Working through a helical binder for a Ruminococcus phosphoesterase, mutation by mutation

The target is a phosphoesterase from Ruminococcus, possibly just one domain of the full protein. The binder is a small helical protein.

Target: MRIIAMSDSHGNAYALKKIFERTKDTGDIFVHLGDGQRELDLMRAEYPSLEIHHVAGNCDYGSVSPNFEVIPCGDTKILITHGHIYGINYGRETLRCTAQNFGCKVALFGHTHCRYEGYEDGVYLMNPGSCSCPRDFNKPSYGFVDITPNGIITNIVDLD
Starting binder: PSALKKMLIDLLYDMNKANNNRKLKDVVKKAKEVAKVAKKKHPKLGKKLEDAIDNLEDELKKGYKDDIDDAVAGVMAVLVKLPKAQ

Structure prediction before any mutation:
Amino acid sequence: MRIIAMSDSHGNAYALKKIFERTKDTGDIFVHLGDGQRELDLMRAEYPSLEIHHVAGNCDYGSVSPNFEVIPCGDTKILITHGHIYGINYGRETLRCTAQNFGCKVALFGHTHCRYEGYEDGVYLMNPGSCSCPRDFNKPSYGFVDITPNGIITNIVDLD
Amino acid sequence: PSALKKMLIDLLYDMNKANNNRKLKDVVKKAKEVAKVAKKKHPKLGKKLEDAIDNLEDELKKGYKDDIDDAVAGVMAVLVKLPKAQ
Repeated sequence: MRIIAMSDSHGNAYALKKIFERTKDTGDIFVHLGDGQRELDLMRAEYPSLEIHHVAGNCDYGSVSPNFEVIPCGDTKILITHGHIYGINYGRETLRCTAQNFGCKVALFGHTHCRYEGYEDGVYLMNPGSCSCPRDFNKPSYGFVDITPNGIITNIVDLD
Repeated sequence: PSALKKMLIDLLYDMNKANNNRKLKDVVKKAKEVAKVAKKKHPKLGKKLEDAIDNLEDELKKGYKDDIDDAVAGVMAVLVKLPKAQ
């Protein structure tokens, strides 16, 4: 099972379309981690057969999307959130503990516009970076998570 | 799971689901009751939770989104530790 993760598109529908066109045939679940609801809604209309999840970011005003979601993926669970309600700019402990409290082996987040991959106390943590406006001197990016019988693998990919 | 642990996990869920200030004000009412119970078993962490909730309530009255989000993060930082402190 492959989860495609994208975040912080901030009005860049073209970036989202590039991700979806590249991954539509290999991804099983598509998640947008916030700050891009308007352009994601365009993608929902263009890719109606895809399983697309959205969590509200701090810039997604008036969104009906939740601040987090727990997605069952085989024998594991994935927590998705934007991260702004966890103080993610100051550390990842609150997010990791939240994932542990809900029995999630993976936590996906955004908000910082900076790529991150890590493993801490039984939880894989990933920020795919911003697909539009990164703040970490990297290119625009997205990520994926592979859930296999042999384990969990995270990857971050340059969009361009 | 203990009654307190169930209350804490339910509150954690409600905090995460509250995606507007109206819902968050309702969750604060529940959070105050949870903090009272938590203080009995974990006085230091329960007091920290109570103080963080009071700060969130104050920021909700002011209405500045960034300050509200920071206050929510303050509550979350304490709240996630209480189920693990058992």

In the starting design, two binder helices and the tail do the work. Helix 1 lays I9, L12 and Y13 against the target's N101, F102 and F68, while N16 and K17 reach the loop around P66, F68 and Y86. Just after it, A18 and N19 hydrogen-bond to the target's N67 and S65. Helix 4 runs D69, V72, A73 and M76 along the target's H84, I85 and Y86, and V80 packs on T94, C97 and T98. In the tail, P83 touches N101 and K84 hydrogen-bonds to Q100, although it sits near the like-charged R96. The structures are computed, and so is every change in binding; nothing here was measured in a lab.

Each trial below starts from the running best, meaning the best design so far.

1. Trial 1 combines D69N and M76L, both on helix 4. D69 packs on the target's H84, and M76 packs on Y86. Following D69N and M76L, the complex with the target is predicted to be equally stable, so the running best stays as it is. N69 now makes only slight contact with H84 and I85, while L76 covers both I85 and Y86. One greasy side chain replaces another at 76, which probably explains why little changes.

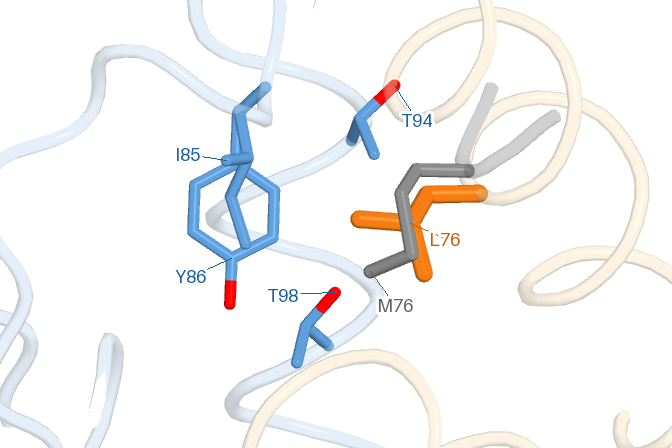
Close-up of M76L, with the old side chain in gray, the new one in orange and the target's I85, Y86, T94 and T98 in blue. Here and below, any dashes link polar atoms that lie close in one sampled model; the text goes by what most predictions agree on, which may be fewer bonds.

2. Trial 2 brings three mutations: L12E on helix 1, D69H on helix 4 and K84Q in the tail. L12 packs on the target's N101 and F102, D69 on H84, and K84 hydrogen-bonds to Q100 near R96. With all three assessed, the binder is predicted to perform like the running best, which is kept. E12 hydrogen-bonds to T98 and N101, H69 packs on N58 and H84, and Q84 hydrogen-bonds to Q100 and N101. The new polar contacts may make up for the lost greasy one at 12, but the trio can't be separated.

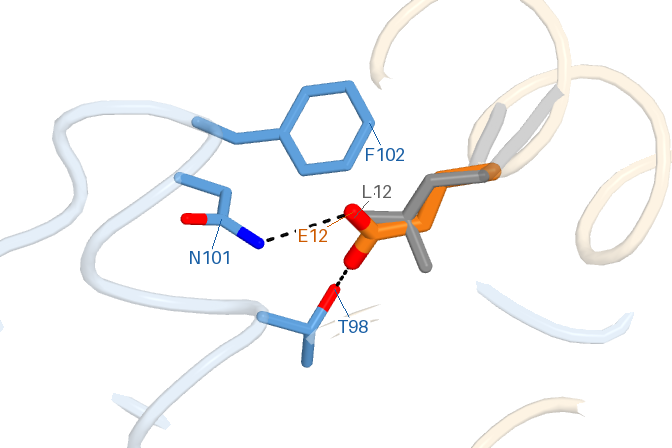
Close-up of L12E beside the target's T98, N101 and F102.

3. Trial 3 is P83A, in the tail after helix 4. P83 packs on the target's N101. The predicted binding change for P83A is none, and the running best stands. A83 only grazes N101, and the nearby hydrogen bonds from V80 to N101 and from K84 to Q100 disappear from the model. Those contacts alone would suggest a loss, so they don't explain the result.

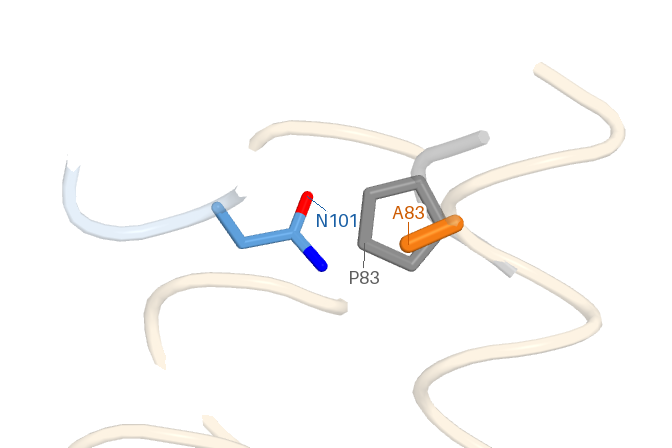
Close-up of P83A beside the target's N101.

4. Trial 4 is K84G, one residue further along. K84 hydrogen-bonds to the target's Q100 while sitting close to the positive charge of R96. Re: K84G on this binder, it is predicted to bind the target more loosely, so the mutation is dropped. G84 makes no lasting contact with the target. The likely cost is losing the whole side chain rather than its charge, since K84Q was tolerated in trial 2.

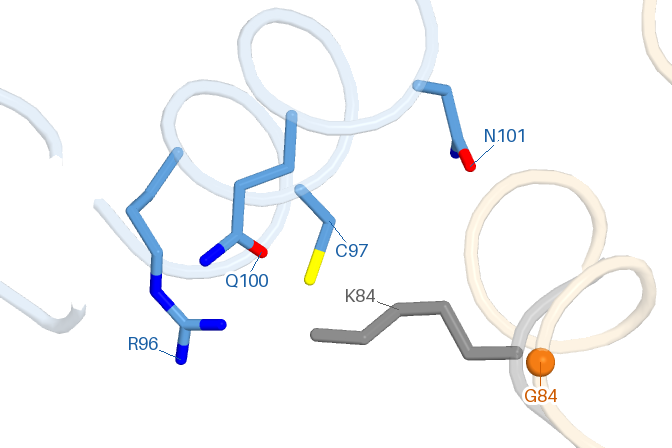
Close-up of K84G beside the target's R96, C97, Q100 and N101.

5. Trial 5 pairs K17R on helix 1 with M76L on helix 4. K17 packs on the target's P66 and F68, and M76 packs on Y86. By the model's reckoning, the K17R and M76L variant is a stronger binder than the running best, and it becomes the new one. R17 keeps its packing and adds a hydrogen bond to the backbone of F68; L76 spreads over I85 and Y86. Arginine's extra hydrogen-bonding capacity may help, but the two mutations arrive together, so neither can claim the gain.

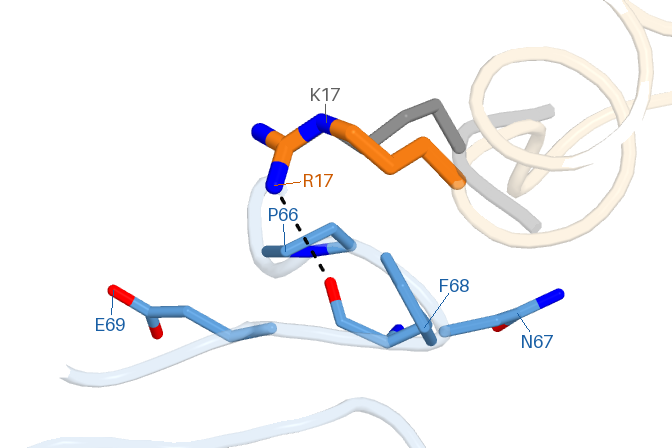
Close-up of K17R beside the target's P66, N67, F68 and E69.

6. Trial 6 is L76P, in helix 4. L76 packs on the target's I85 and Y86. Following L76P, the complex with the target is predicted to be far less stable, and the running best is unchanged. P76 still packs on Y86 but leaves I85, and contacts elsewhere shift, including the loss of V80's hydrogen bond to N101. Proline fits poorly inside a helix, so a disturbed helix 4 is the probable reason.

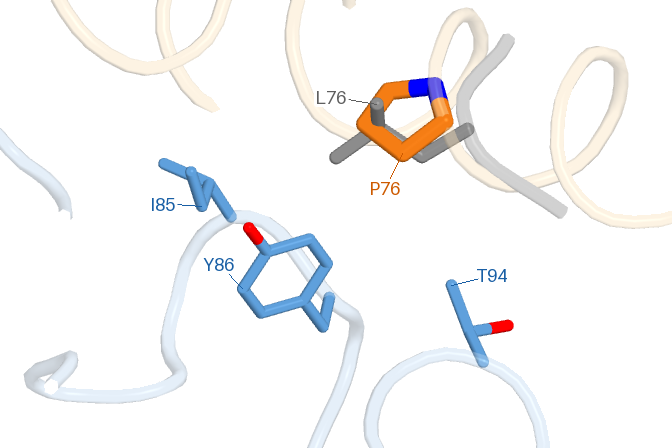
Close-up of L76P beside the target's I85, Y86 and T94.

7. Trial 7 is A35L, on helix 2. A35 has no lasting contact with the target. With A35L assessed, the binder is predicted to outperform the running best, and L35 is carried forward. The new leucine doesn't touch the target either, so the interface contacts don't explain the gain. Better packing within the binder is possible, but that is only a guess.

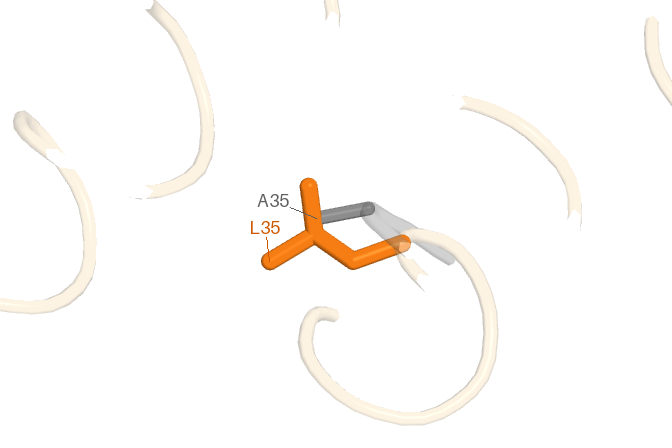
Close-up of A35L, with no target residue close enough to be drawn.

8. Trial 8 makes three mutations: A18N and N19H in the loop after helix 1, and V80A on helix 4. The backbone of A18 hydrogen-bonds to the target's N67. N19's side chain hydrogen-bonds to the backbone of S63 and S65 and packs on P66. V80 packs on T94, C97 and T98. The predicted binding change for the trio is a large decrease, so all three are dropped. The model no longer places the binder reliably, so no new contacts can be read. Valine to alanine does remove greasy surface, but nothing here shows which mutation does the damage.

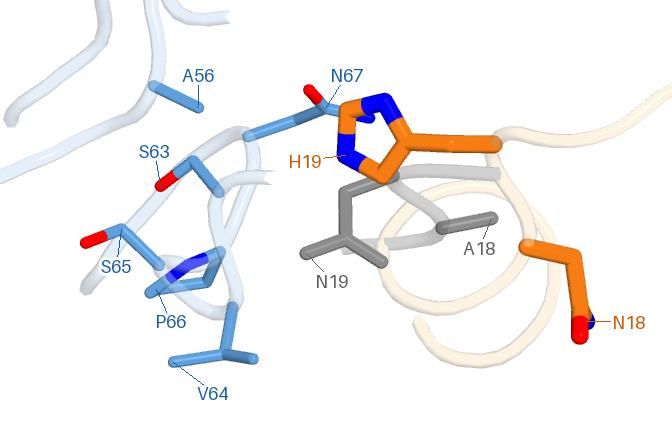
Close-up of A18N and N19H beside the target's A56, S63, V64, S65, P66 and N67.

9. Trial 9 combines L12M and N16G on helix 1 with D69N on helix 4. L12 packs on the target's N101 and F102; N16 packs on F68 and Y86 and hydrogen-bonds to Y86; D69 lightly touches H84 and I85. Re: L12M, N16G and D69N on this binder, it is predicted to bind the target more tightly, and all three are carried forward. M12 keeps the old contacts, N69 packs on H84, and G16 pairs backbone to backbone with N67 and F68. Glycine's lack of a side chain may allow that close approach, though the gain belongs to the set.

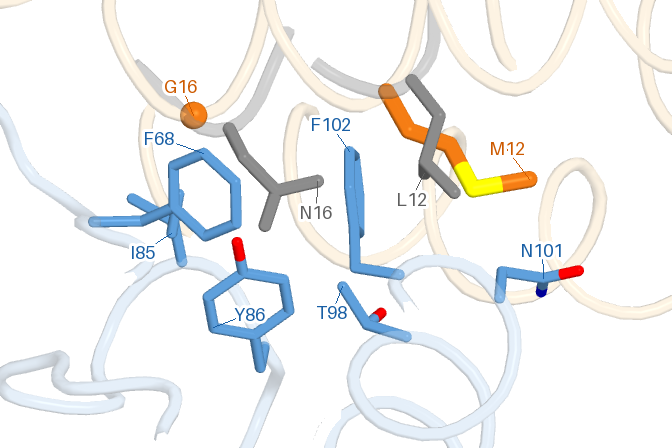
Close-up of L12M and N16G beside the target's F68, I85, Y86, T98, N101 and F102.

10. Trial 10 joins N69L and A73F, both on helix 4. N69 packs on the target's H84; A73 packs on Y86 and shares a backbone hydrogen bond with I85. By the model's reckoning, the N69L and A73F variant is as good a binder as the running best, which is kept. L69 still packs on H84. F73 reaches I85, Y86, G87, Y90 and T94 but gives up the backbone bond, a trade that may roughly cancel out.

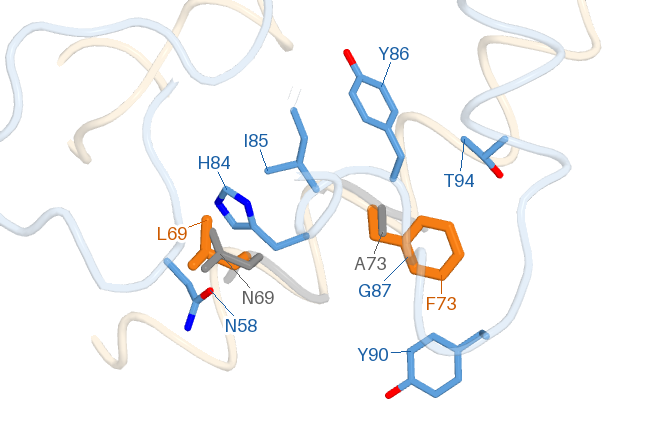
Close-up of N69L and A73F beside the target's N58, H84, I85, Y86, G87, Y90 and T94.

11. Trial 11 pairs G16F on helix 1 with N69Y on helix 4. G16 bonds through its backbone to the target's N67 and F68, and N69 packs on H84. Following G16F and N69Y, the complex with the target is predicted to be far less stable, and both are dropped. F16 packs on F68, Y86, T98 and F102, and Y69 on H84 and I85, yet the backbone bonds at 16 and 73 are gone. A bulky ring at 16 probably props the surfaces apart, though N69Y may share the blame.

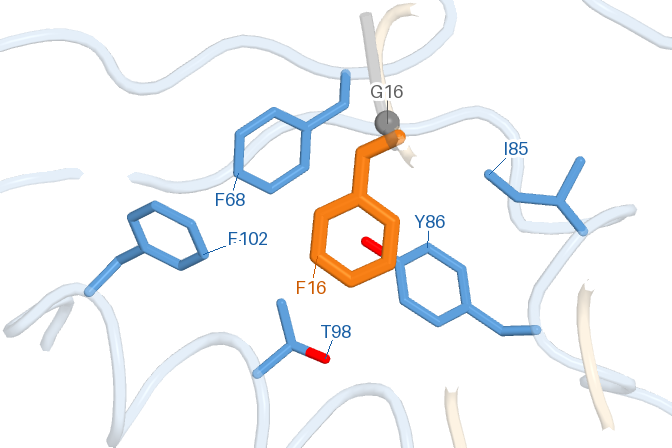
Close-up of G16F beside the target's F68, I85, Y86, T98 and F102.

12. Trial 12 is R17K, returning helix 1 to its original residue there. R17 packs on the target's P66 and F68 and hydrogen-bonds to the backbone of F68. With R17K assessed, the binder is predicted to perform like the running best, so R17 stays. K17 keeps the packing and loses the hydrogen bond. The shared packing probably matters more than that bond.

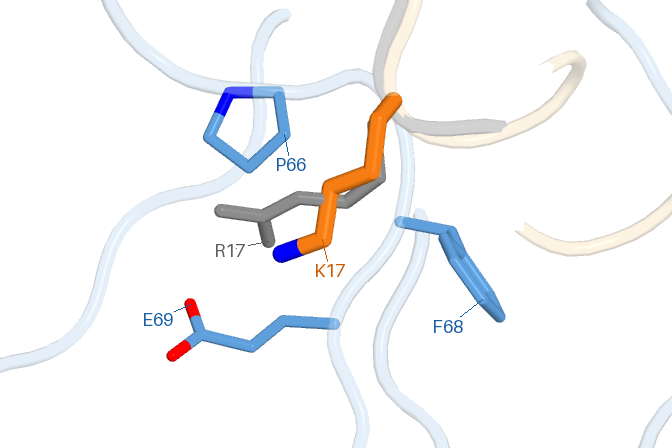
Close-up of R17K beside the target's P66, F68 and E69.

13. Trial 13 is M15I, on helix 1. M15 just brushes the target's I85. The predicted binding change for M15I is none, and M15 stays. I15 has no lasting contact with the target. So little was touching here that there was probably little to lose.

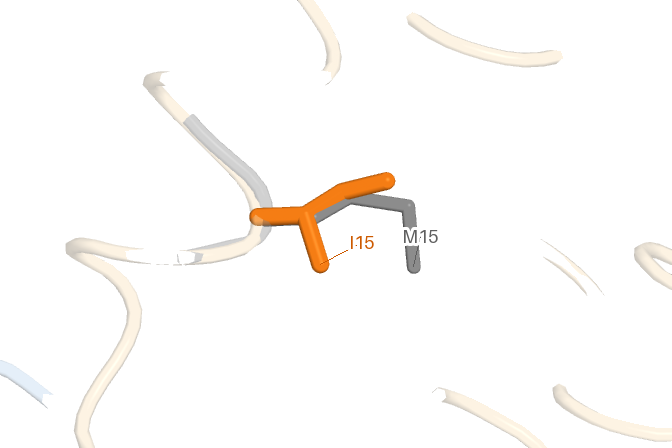
Close-up of M15I, with no target residue close enough to be drawn.

14. Trial 14 is R17I, back at the position from trial 12. R17 packs on the target's P66 and F68 and hydrogen-bonds to F68's backbone. Re: R17I on this binder, it is predicted to bind the target just like the running best, which is unchanged. I17 still packs on P66 and F68. Again, greasy contact seems to be enough, with no charge needed.

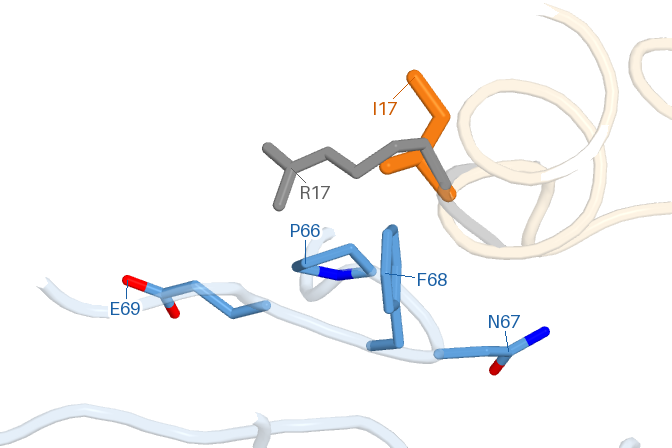
Close-up of R17I beside the target's P66, N67, F68 and E69.

15. Trial 15 pairs Y13R on helix 1 with L76F on helix 4. Y13 packs on the target's F68 and F102, and L76 on I85 and Y86. By the model's reckoning, the Y13R and L76F variant is as good a binder as the running best, so neither is adopted. R13 keeps F102 but leaves F68, while F76 holds both of its partners. Phenylalanine is another large greasy side chain, which probably suits I85 and Y86.

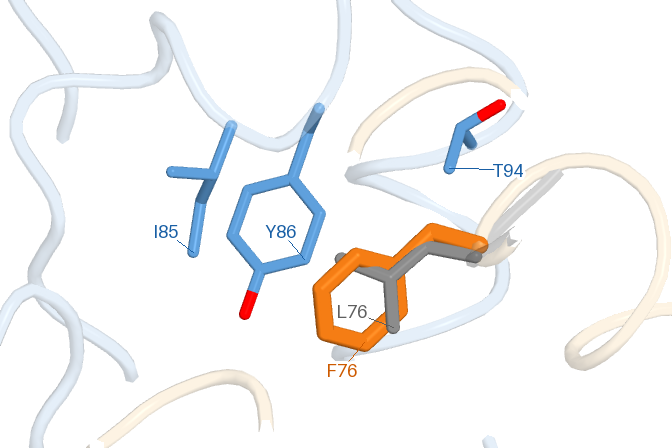
Close-up of L76F beside the target's I85, Y86 and T94.

The overall best is therefore the design from trial 9, carrying L12M, N16G, K17R, A35L, D69N and M76L. It is predicted to bind far better than the starting design.

Final binder: PSALKKMLIDLMYDMGRANNNRKLKDVVKKAKEVLKVAKKKHPKLGKKLEDAIDNLEDELKKGYKDDINDAVAGVLAVLVKLPKAQ

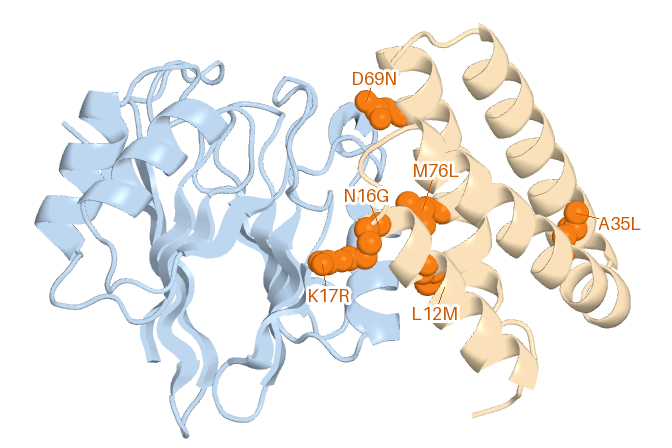
The whole final complex, with the target in pale blue, the binder in pale orange and the side chains that differ from the start as orange spheres.

What does this target want from a binder? The predictions favor a greasy residue at 76 against I85 and Y86: leucine, methionine and phenylalanine all serve, but proline does not. Position 17 needs a side chain that covers P66 and F68, and arginine, lysine and isoleucine all manage it. At 84, keep lysine or glutamine rather than glycine. Position 12 suits leucine or methionine against N101 and F102, and glutamate was tolerated in company.

Other lessons are less certain. Glycine at 16 lets the backbones meet at N67 and F68, and a bulky aromatic there looks risky. Position 69, facing H84, accepts several side chains, with tyrosine in doubt. A18, N19 and V80 are best left alone until they are tested separately. Finally, A35L suggests looking beyond the interface too, even when the contacts can't say why.